# An antibody Fv against a tetratricopeptide repeat protein

The starting design is an antibody Fv set against a largely helical surface of a tetratricopeptide repeat protein from the spotted fever group. All structures and outcomes here come from computation, not experiment.

Target: MNDYKAHLNKGLTLEKLGKYDLSLESYNKALELEPNDFETQAQIQALDMQKAKIVIIYYDYYNVHINLVIIIIIYTL

Starting design: VH: EVQLVESGGGLVQPGGSLRLSCAASGFDIDDRSIHWVRQAPGKGLEWVAAINTYFERIYYADSVKGRFTISADTSKNTAYLQMNSLRAEDTAVYYCSRGEGSDGNGVWGQGTLVTVSS VL: DIQMTQSPSSLSASVGDRVTITCRASQDISNFLAWYQQKPGKAPKLLIYSADKLESGVPSRFSGSRSGTDFTLTISSLQPEDFATYYCQQRYWYPLTFGQGTKVEIK

This is the structural model for those sequences.
């Protein structure tokens, strides 16, 4: 029981630090100890959505960089 | 003993607002998620919203997103559902419930009636 | 969203009958399924959590089981106080959707 709560708290702390893969590992360890805990399952869902949001931001940033390079090339020709 | 008591229901006109309260006793609302579930007259159960204050998570059903706001005041051990832009289809008994843990112990309040009518 | 298909929508049974109610999830939900009982004018009451775990204070004639995405609530010998409406709810992934309900009536 104490190991379960320790893994949950570690998962939350790692998530707040932006260490999402390590956070997921900790939440999964908590779920291994209490397999029927929907609260832990809900944190895995929330973390998965957070990771997907970061991927979308990264692709948007990359597209902005590509467009900026094209504009610079045009104006320097 | 673990209890949840809803309050704040009543009659309100379409487009109006109402705030429901869910007062918890026998446990800290930080310990488990708090859910709002509604039931229109003669109809089934519909999950509406949830809050987990410890993990700082909030969720809504699509039917209420943008109109309802769930919140909690841990110092009063109370959750709230602010309902804005109410519609006739929001007419229901509103229950609050505590999410079960690994040991079960999911608990429901007795509900509060919200009637949205001209 | 995960759809929960509950059947039958109603049934008639006699005291002493074995009653079976089913829910099917539209995708895998592991064991994250709850069963509730609701009597007219009353709040729902948790019967079964985690697909097959009996809530404290619930009579042992109630049981739950899972086969893949199919979930079953069984009442082994129906009692007069068991005439009610029963709901399943998946608790795997938000939004936490309910089945449509099954009304159990006296034959």
């Amino acid at each position: 029981m104490n190991d379960y709560k320790a893994h949950l708290n570690k998962g939350l702390t790692l998530e707040k630090l932006g260490k999402y893969d390590l956070s997921l590992e900790s939440y999964n360890k908590a779920l291994e100890l209490e397999p029927n805990d929907f609260e832990t399952q809900a944190q895995i869902q929330a973390l998965d959505m957070q990771k997907a949001k970061i991927v979308i931001i990264y692709y948007d940033y990359y597209n902005v960089h590509i467009n900026l390079v094209i504009i610079i090339i045009i104006y320097t020709l | 003993e673990v209890q949840l008591v809803e309050s704040g229901g009543g009659l309100v006109q379409p487009g109006g607002s109402l705030r429901l309260s869910c007062a918890a006793s026998g446990f800290d609302i930080d310990d488990r998620s708090i859910h709002w579930v509604r039931q229109a007259p003669g109809k089934g159960l519909e999950w509406v919203a949830a809050i987990n204050t410890y993990f700082e998570r909030i969720y809504y059903a699509d039917s209420v997103k943008g109109r309802f706001t769930i919140s909690a005041d841990t110092s009063k051990n109370t959750a709230y559902l602010q309902m804005n832009s109410l519609r006739a289809e929001d007419t229901a008994v509103y229950y609050c419930s505590r999410g079960e843990g690994s040991d079960g112990n999911g608990v429901w309040g007795q509900g509060t009636l919200v009637t949205v009518s001209s | 969203d995960i759809q929960m298909t509950q059947s039958p929508s109603s049934l008639s049974a006699s005291v002493g009958d074995r009653v079976t109610i089913t829910c099917r999830a539209s995708q895998d939900i592991s064991n994250f399924l709850a069963w509730y009982q609701q009597k007219p004018g009353k709040a729902p009451k948790l019967l079964i959590y985690s697909a097959d775990k009996l809530e404290s204070g619930v009579p042992s004639r109630f049981s739950g089981s899972r086969s893949g995405t199919d979930f079953t609530l069984t009442i082994s010998s129906l009692q007069p106080e068991d005439f009610a409406t029963y709901y399943c709810q998946q608790r795997y992934w938000y939004p936490l959707t309910f089945g449509q309900g099954t009304k159990v009536e006296i034959k």

HC and LC mark the binder's heavy and light chains, each numbered sequentially, not by an antibody scheme.

HC Ser33 and HC Asn52 hydrogen-bond to target Glu39, while HC Tyr54, Phe55 and Arg57 spread across the neighboring helices. Both chains surround target Phe38. LC Phe32 lies along the target loop around Asn36, and CDR-L3 meets target Gln41 and Gln45. Each trial modifies the reference, the best design so far, and is compared with it.

## The target loop and the region around Glu39

Trial 1 makes LC F32Y, where the phenylalanine touches target Asn36, Asp37, Phe38 and Gln41. In the model, this appears to improve binding, and the variant becomes the reference. The tyrosine keeps most of those contacts and hydrogen-bonds to the backbone of target Pro35. That bond may help, but contacts also shift elsewhere, so the cause is uncertain.

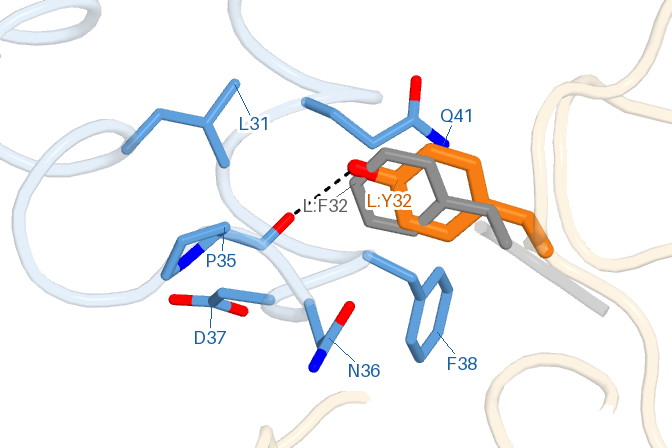
LC F32Y near target Pro35, Asn36 and Phe38, with the old side chain gray, the new one orange and target residues blue. Each close-up shows one of several predicted models, with close polar atoms joined by dashes; the discussion ignores those that don't recur across predictions.

Trial 2 combines HC S33R, Y54P and F55Y. The serine bonds to target Glu39, the tyrosine contacts target Leu8, Asn9 and Leu12, and the phenylalanine meets target Tyr27, Glu39 and Gln43. What the trio is predicted to do to binding is weaken it greatly, so it is dropped. No reliable placement emerges, and no single substitution can be blamed.

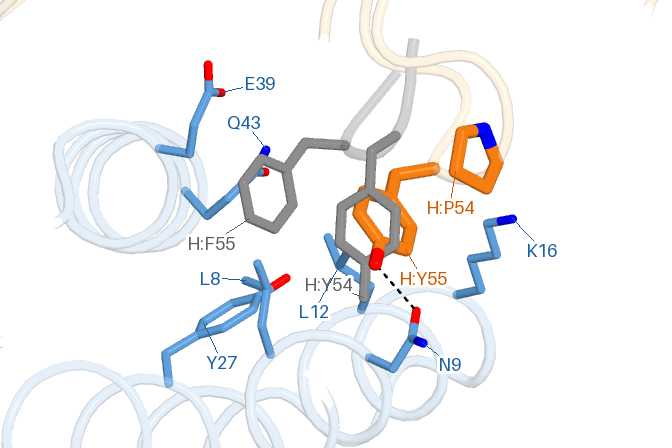
HC F55Y and Y54P near target Asn9, Leu12, Tyr27 and Gln43.

Trial 3 makes HC E100P, at a glutamate that only grazes target Phe38. The computed flag is a possible affinity gain, and the substitution is kept. Proline makes just as little contact, so the contacts do not explain the result. It may stiffen CDR-H3, or help by removing negative charge near an acidic stretch of the target.

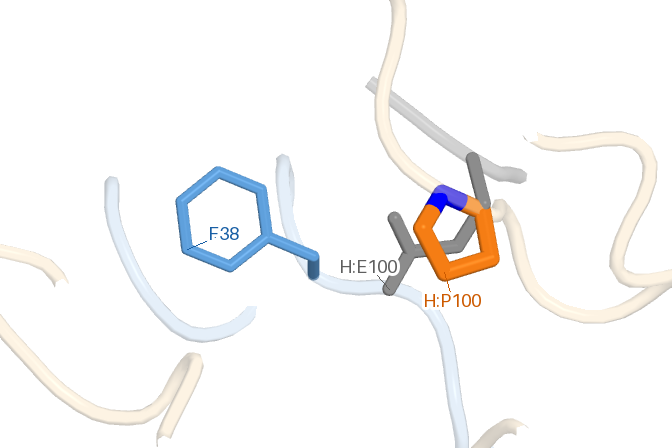
HC E100P beside target Phe38.

Trial 4 joins HC S33T, HC N52L and LC R91N. Both HC residues hydrogen-bond to target Glu39, and the arginine has a backbone bond with target Gln41. This variant is expected to be far less able to bind, and the reference stands. The model cannot settle on a complex. Crowding Glu39 with greasier groups is a plausible but untested cause.

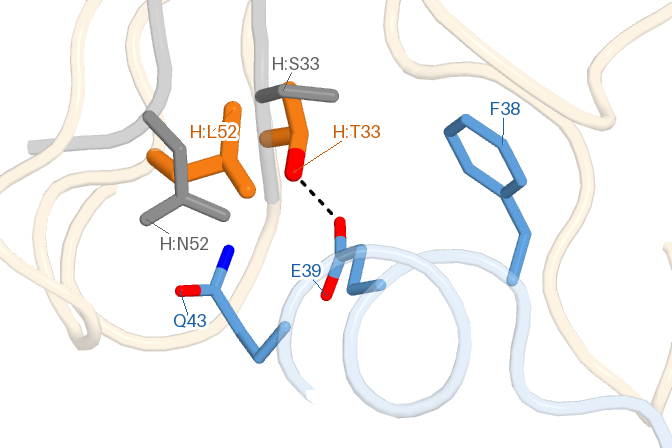
HC S33T and N52L near target Phe38, Glu39 and Gln43.

## CDR-H3

Trial 5 makes HC G99P, at a glycine with no lasting target contact. The substitution appears, by prediction, to impair binding and is set aside. Proline reaches target Phe38, but LC Tyr32 loses target Asn36. Restricting the backbone may unsettle the neighbors in this particular setting.

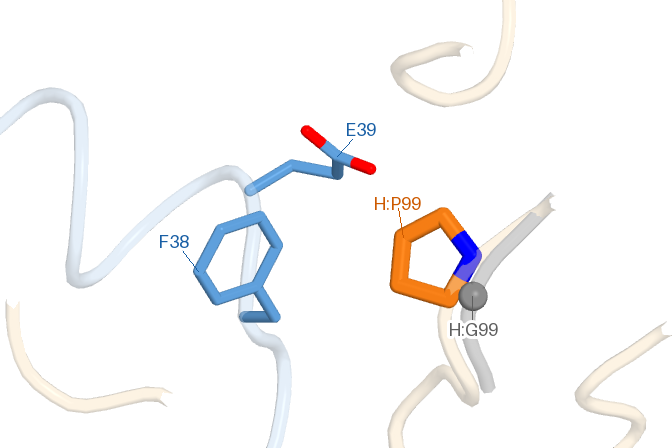
HC G99P near target Phe38 and Glu39.

Trial 6 makes HC N105S, another position without a stable contact. Its modelled effect is to weaken binding, so the reference is unchanged. Serine also stays clear of the target, while HC Pro100 gains target Phe38 and HC His35 loses it. Any effect is probably indirect, through loop shape.

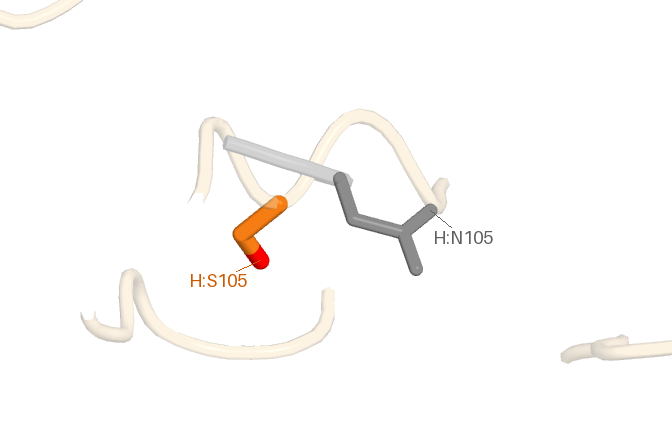
HC N105S, with no target residue close enough to be drawn.

## Aromatic residues across the interface

Trial 7 makes HC Y54V. The tyrosine hydrogen-bonds to target Asn9 and rests against target Leu12. The prediction flags a possible affinity loss, and the tyrosine stays. Valine keeps Leu12 but cannot make the hydrogen bond, and the salt bridge from HC Glu56 to target Lys16 disappears. The site seems to suit a long side chain with a polar tip.

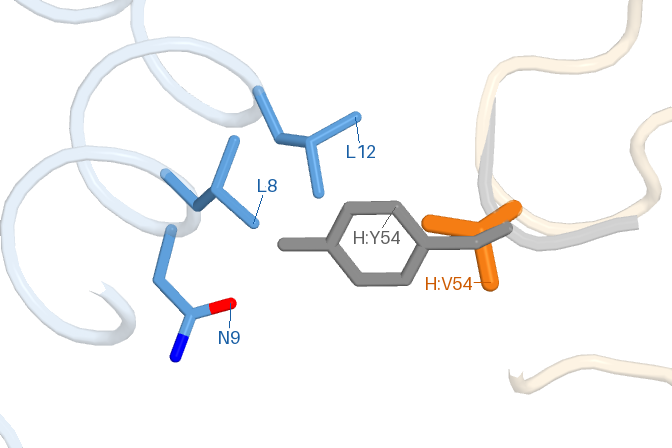
HC Y54V near target Leu8, Asn9 and Leu12.

Trial 8 makes LC W93Y, where tryptophan covers target Ala42, Gln45, Ala46 and Met49. The variant is predicted to be much less able to bind and is discarded. Tyrosine retains only Gln45. Alanines leave a shallow, nonpolar patch on a helix, which the broad indole probably covers better than a smaller ring.

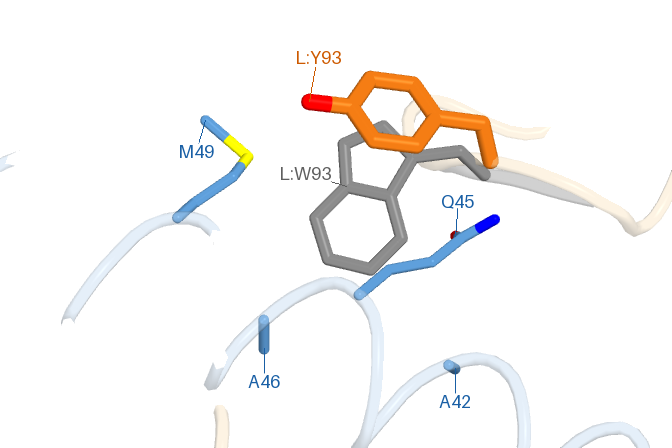
LC W93Y against target Ala42, Gln45, Ala46 and Met49.

Trial 9 makes the reversion LC Y32F. The tyrosine bonds to the backbone of target Pro35 and touches target Asn36 and Gln41. The substitution appears to have little effect on modelled binding, and the reference keeps tyrosine. Phenylalanine loses the bond but contacts Asn36, Phe38 and Gln41. The hydroxyl thus seems dispensable here, which tempers trial 1.

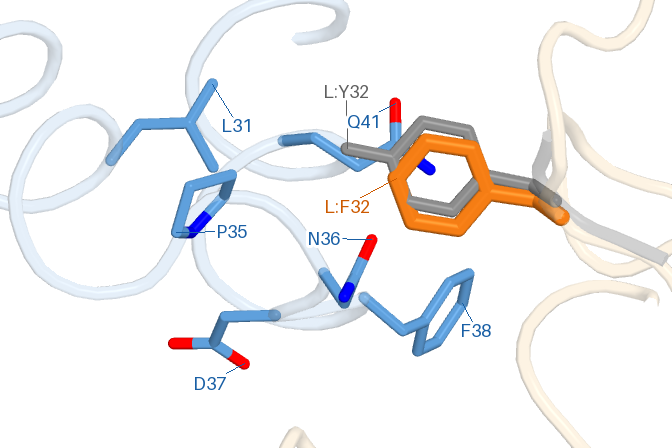
LC Y32F near target Pro35, Asn36, Phe38 and Gln41.

## Around Phe38

Trial 10 combines HC G99P, HC N105S and LC R91L. Neither HC residue holds a steady contact, and the arginine has its backbone bond with target Gln41. What the set is predicted to do to binding is strengthen it, and all three enter the reference.

HC Pro99 and LC Leu91 now lie against target Phe38, replacing LC Tyr94 and Leu96, while HC Ser105 remains out of contact. Nonpolar side chains suit this ring. Both HC substitutions were unfavorable alone, so context evidently matters. LC R91L is never tried alone, so the gain belongs to the combination.

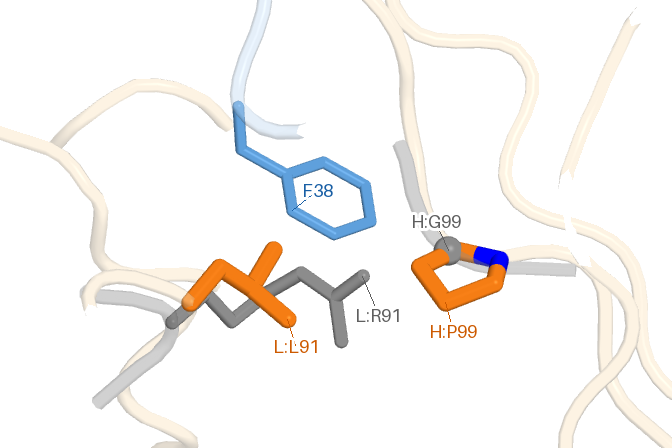
LC R91L and HC G99P around target Phe38.

## Glu39 and its flanks

Trial 11 makes HC S33M. The serine bonds to target Glu39 through both backbone and side chain. The computed flag is a possible affinity loss, and serine is retained. Methionine keeps the backbone bond and touches target Phe38 and Glu39, while HC Arg32 gains a salt bridge to Glu39. These additions apparently do not repay the lost hydroxyl and added bulk.

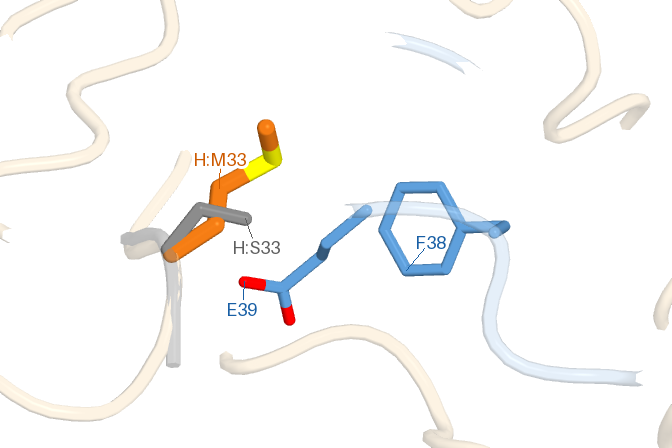
HC S33M near target Phe38 and Glu39.

Trial 12 makes HC F55T, where the ring sits among target Tyr27, Glu39, Thr40 and Gln43. This variant is expected to be far less able to bind and is not kept. Threonine reaches only target Leu12 and Gln43, and HC Tyr54 and Arg57 each lose hydrogen bonding. The ring likely fills the space between helices and steadies CDR-H2.

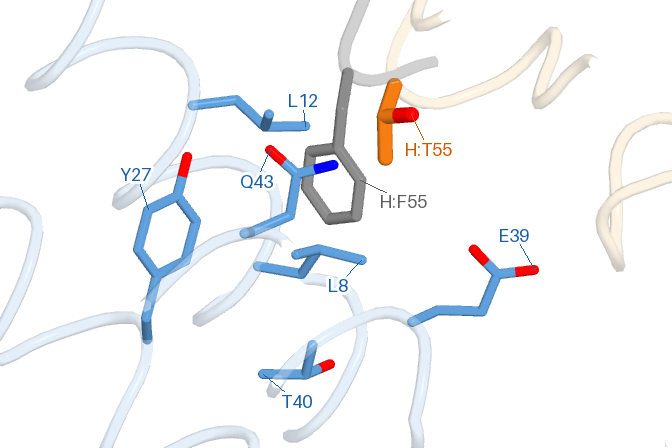
HC F55T near target Leu12, Tyr27, Thr40 and Gln43.

Trial 13 makes HC S33H, again replacing the serine bonded to target Glu39. In the model, this appears to impair binding severely, and the reference stands. No trustworthy arrangement is found. Histidine can hydrogen-bond, so its rigid bulk is the likelier problem, consistent with the milder loss from flexible methionine.

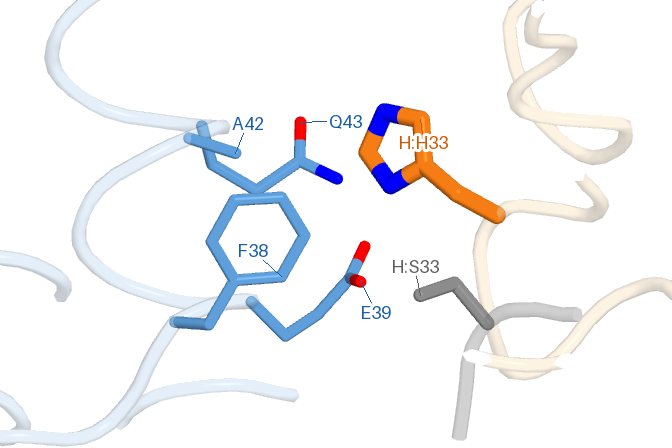
HC S33H near target Phe38, Glu39, Ala42 and Gln43.

Trial 14 makes HC N52D, at the asparagine bonded to target Glu39. The substitution is predicted to leave binding about as it is and is not adopted. Aspartate puts a negative charge beside Glu39, but HC Arg32 forms a salt bridge to that glutamate, perhaps offsetting the repulsion.

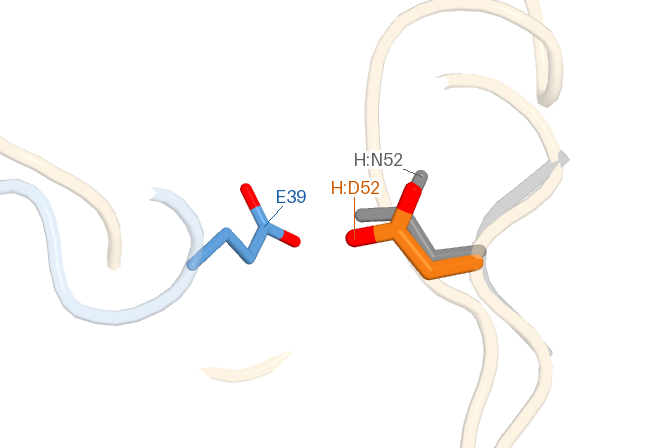
HC N52D beside target Glu39.

Trial 15 joins HC N52R, HC Y59W and LC S50T. The asparagine bonds to target Glu39, the tyrosine brushes target Ala46, and the serine touches target Asn36. The prediction flags a possible large affinity loss, so all three are dropped. Arginine forms a salt bridge with Glu39, tryptophan meets target Ala42, and threonine keeps Asn36. However, HC Tyr54 and Phe55 lose some contacts. Extra bulk may displace CDR-H2, though no substitution is isolated.

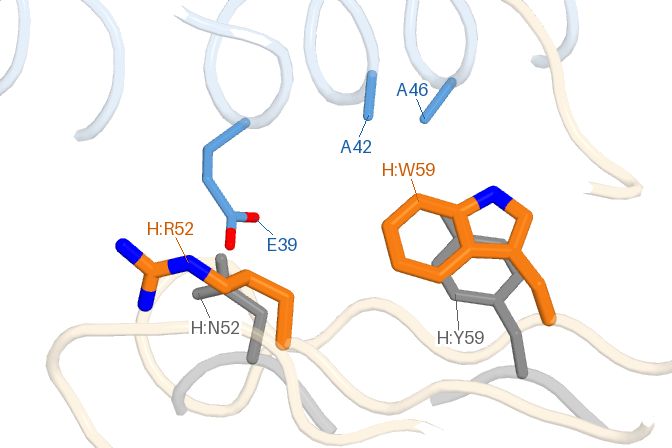
HC N52R and Y59W near target Glu39, Ala42 and Ala46.

## CDR-L1 and the target loop

Trial 16 makes LC Y32V. The tyrosine bonds to the backbone of target Pro35 and contacts target Asn36, Phe38 and Gln41. The variant is expected to be much less able to bind, and tyrosine stays. Valine scarcely reaches Asn36 and Phe38, and LC Tyr92 loses its backbone bonds with target Gln41 and Gln45. Since phenylalanine is tolerated, the ring seems to be what matters.

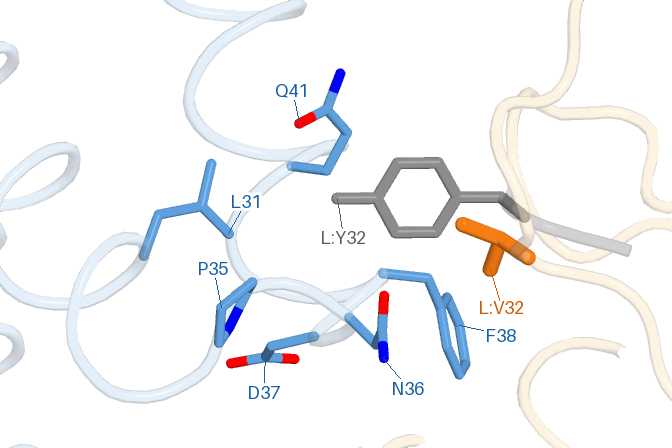
LC Y32V near target Pro35, Asn36, Phe38 and Gln41.

## What the target wants

The best design comes from trial 10 and carries HC G99P, E100P and N105S with LC F32Y and R91L. It is predicted to bind far better than the start, with a confidently modelled interface.

Final design: VH: EVQLVESGGGLVQPGGSLRLSCAASGFDIDDRSIHWVRQAPGKGLEWVAAINTYFERIYYADSVKGRFTISADTSKNTAYLQMNSLRAEDTAVYYCSRPPGSDGSGVWGQGTLVTVSS VL: DIQMTQSPSSLSASVGDRVTITCRASQDISNYLAWYQQKPGKAPKLLIYSADKLESGVPSRFSGSRSGTDFTLTISSLQPEDFATYYCQQLYWYPLTFGQGTKVEIK

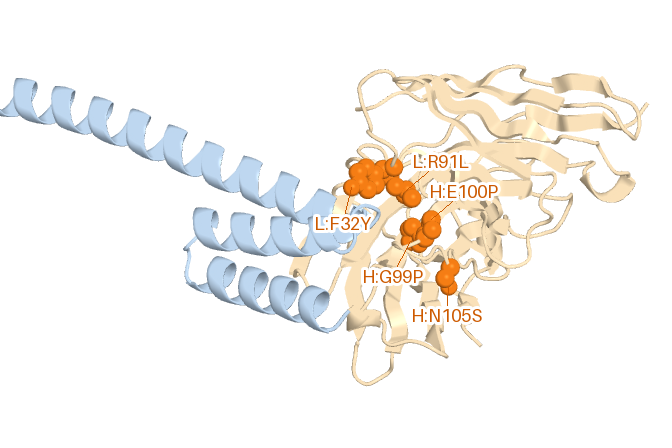
The final complex, with the target pale blue, the binder pale orange and side chains that differ from the start as orange spheres.

The predictions favor aromatic coverage: tyrosine or phenylalanine at LC 32 along the target loop, tryptophan at LC 93 over target Ala42 and Ala46, phenylalanine at HC 55 near target Tyr27, and tyrosine at HC 54 by target Asn9 and Leu12.

At target Glu39, they favor small polar partners, with serine at HC 33 and asparagine or aspartate at HC 52. Around target Phe38, they favor proline at HC 100, plus HC Pro99 and LC Leu91 taken together with HC Ser105.

They argue against shrinking the aromatic residues, adding bulk at HC 33, or introducing HC G99P or N105S alone.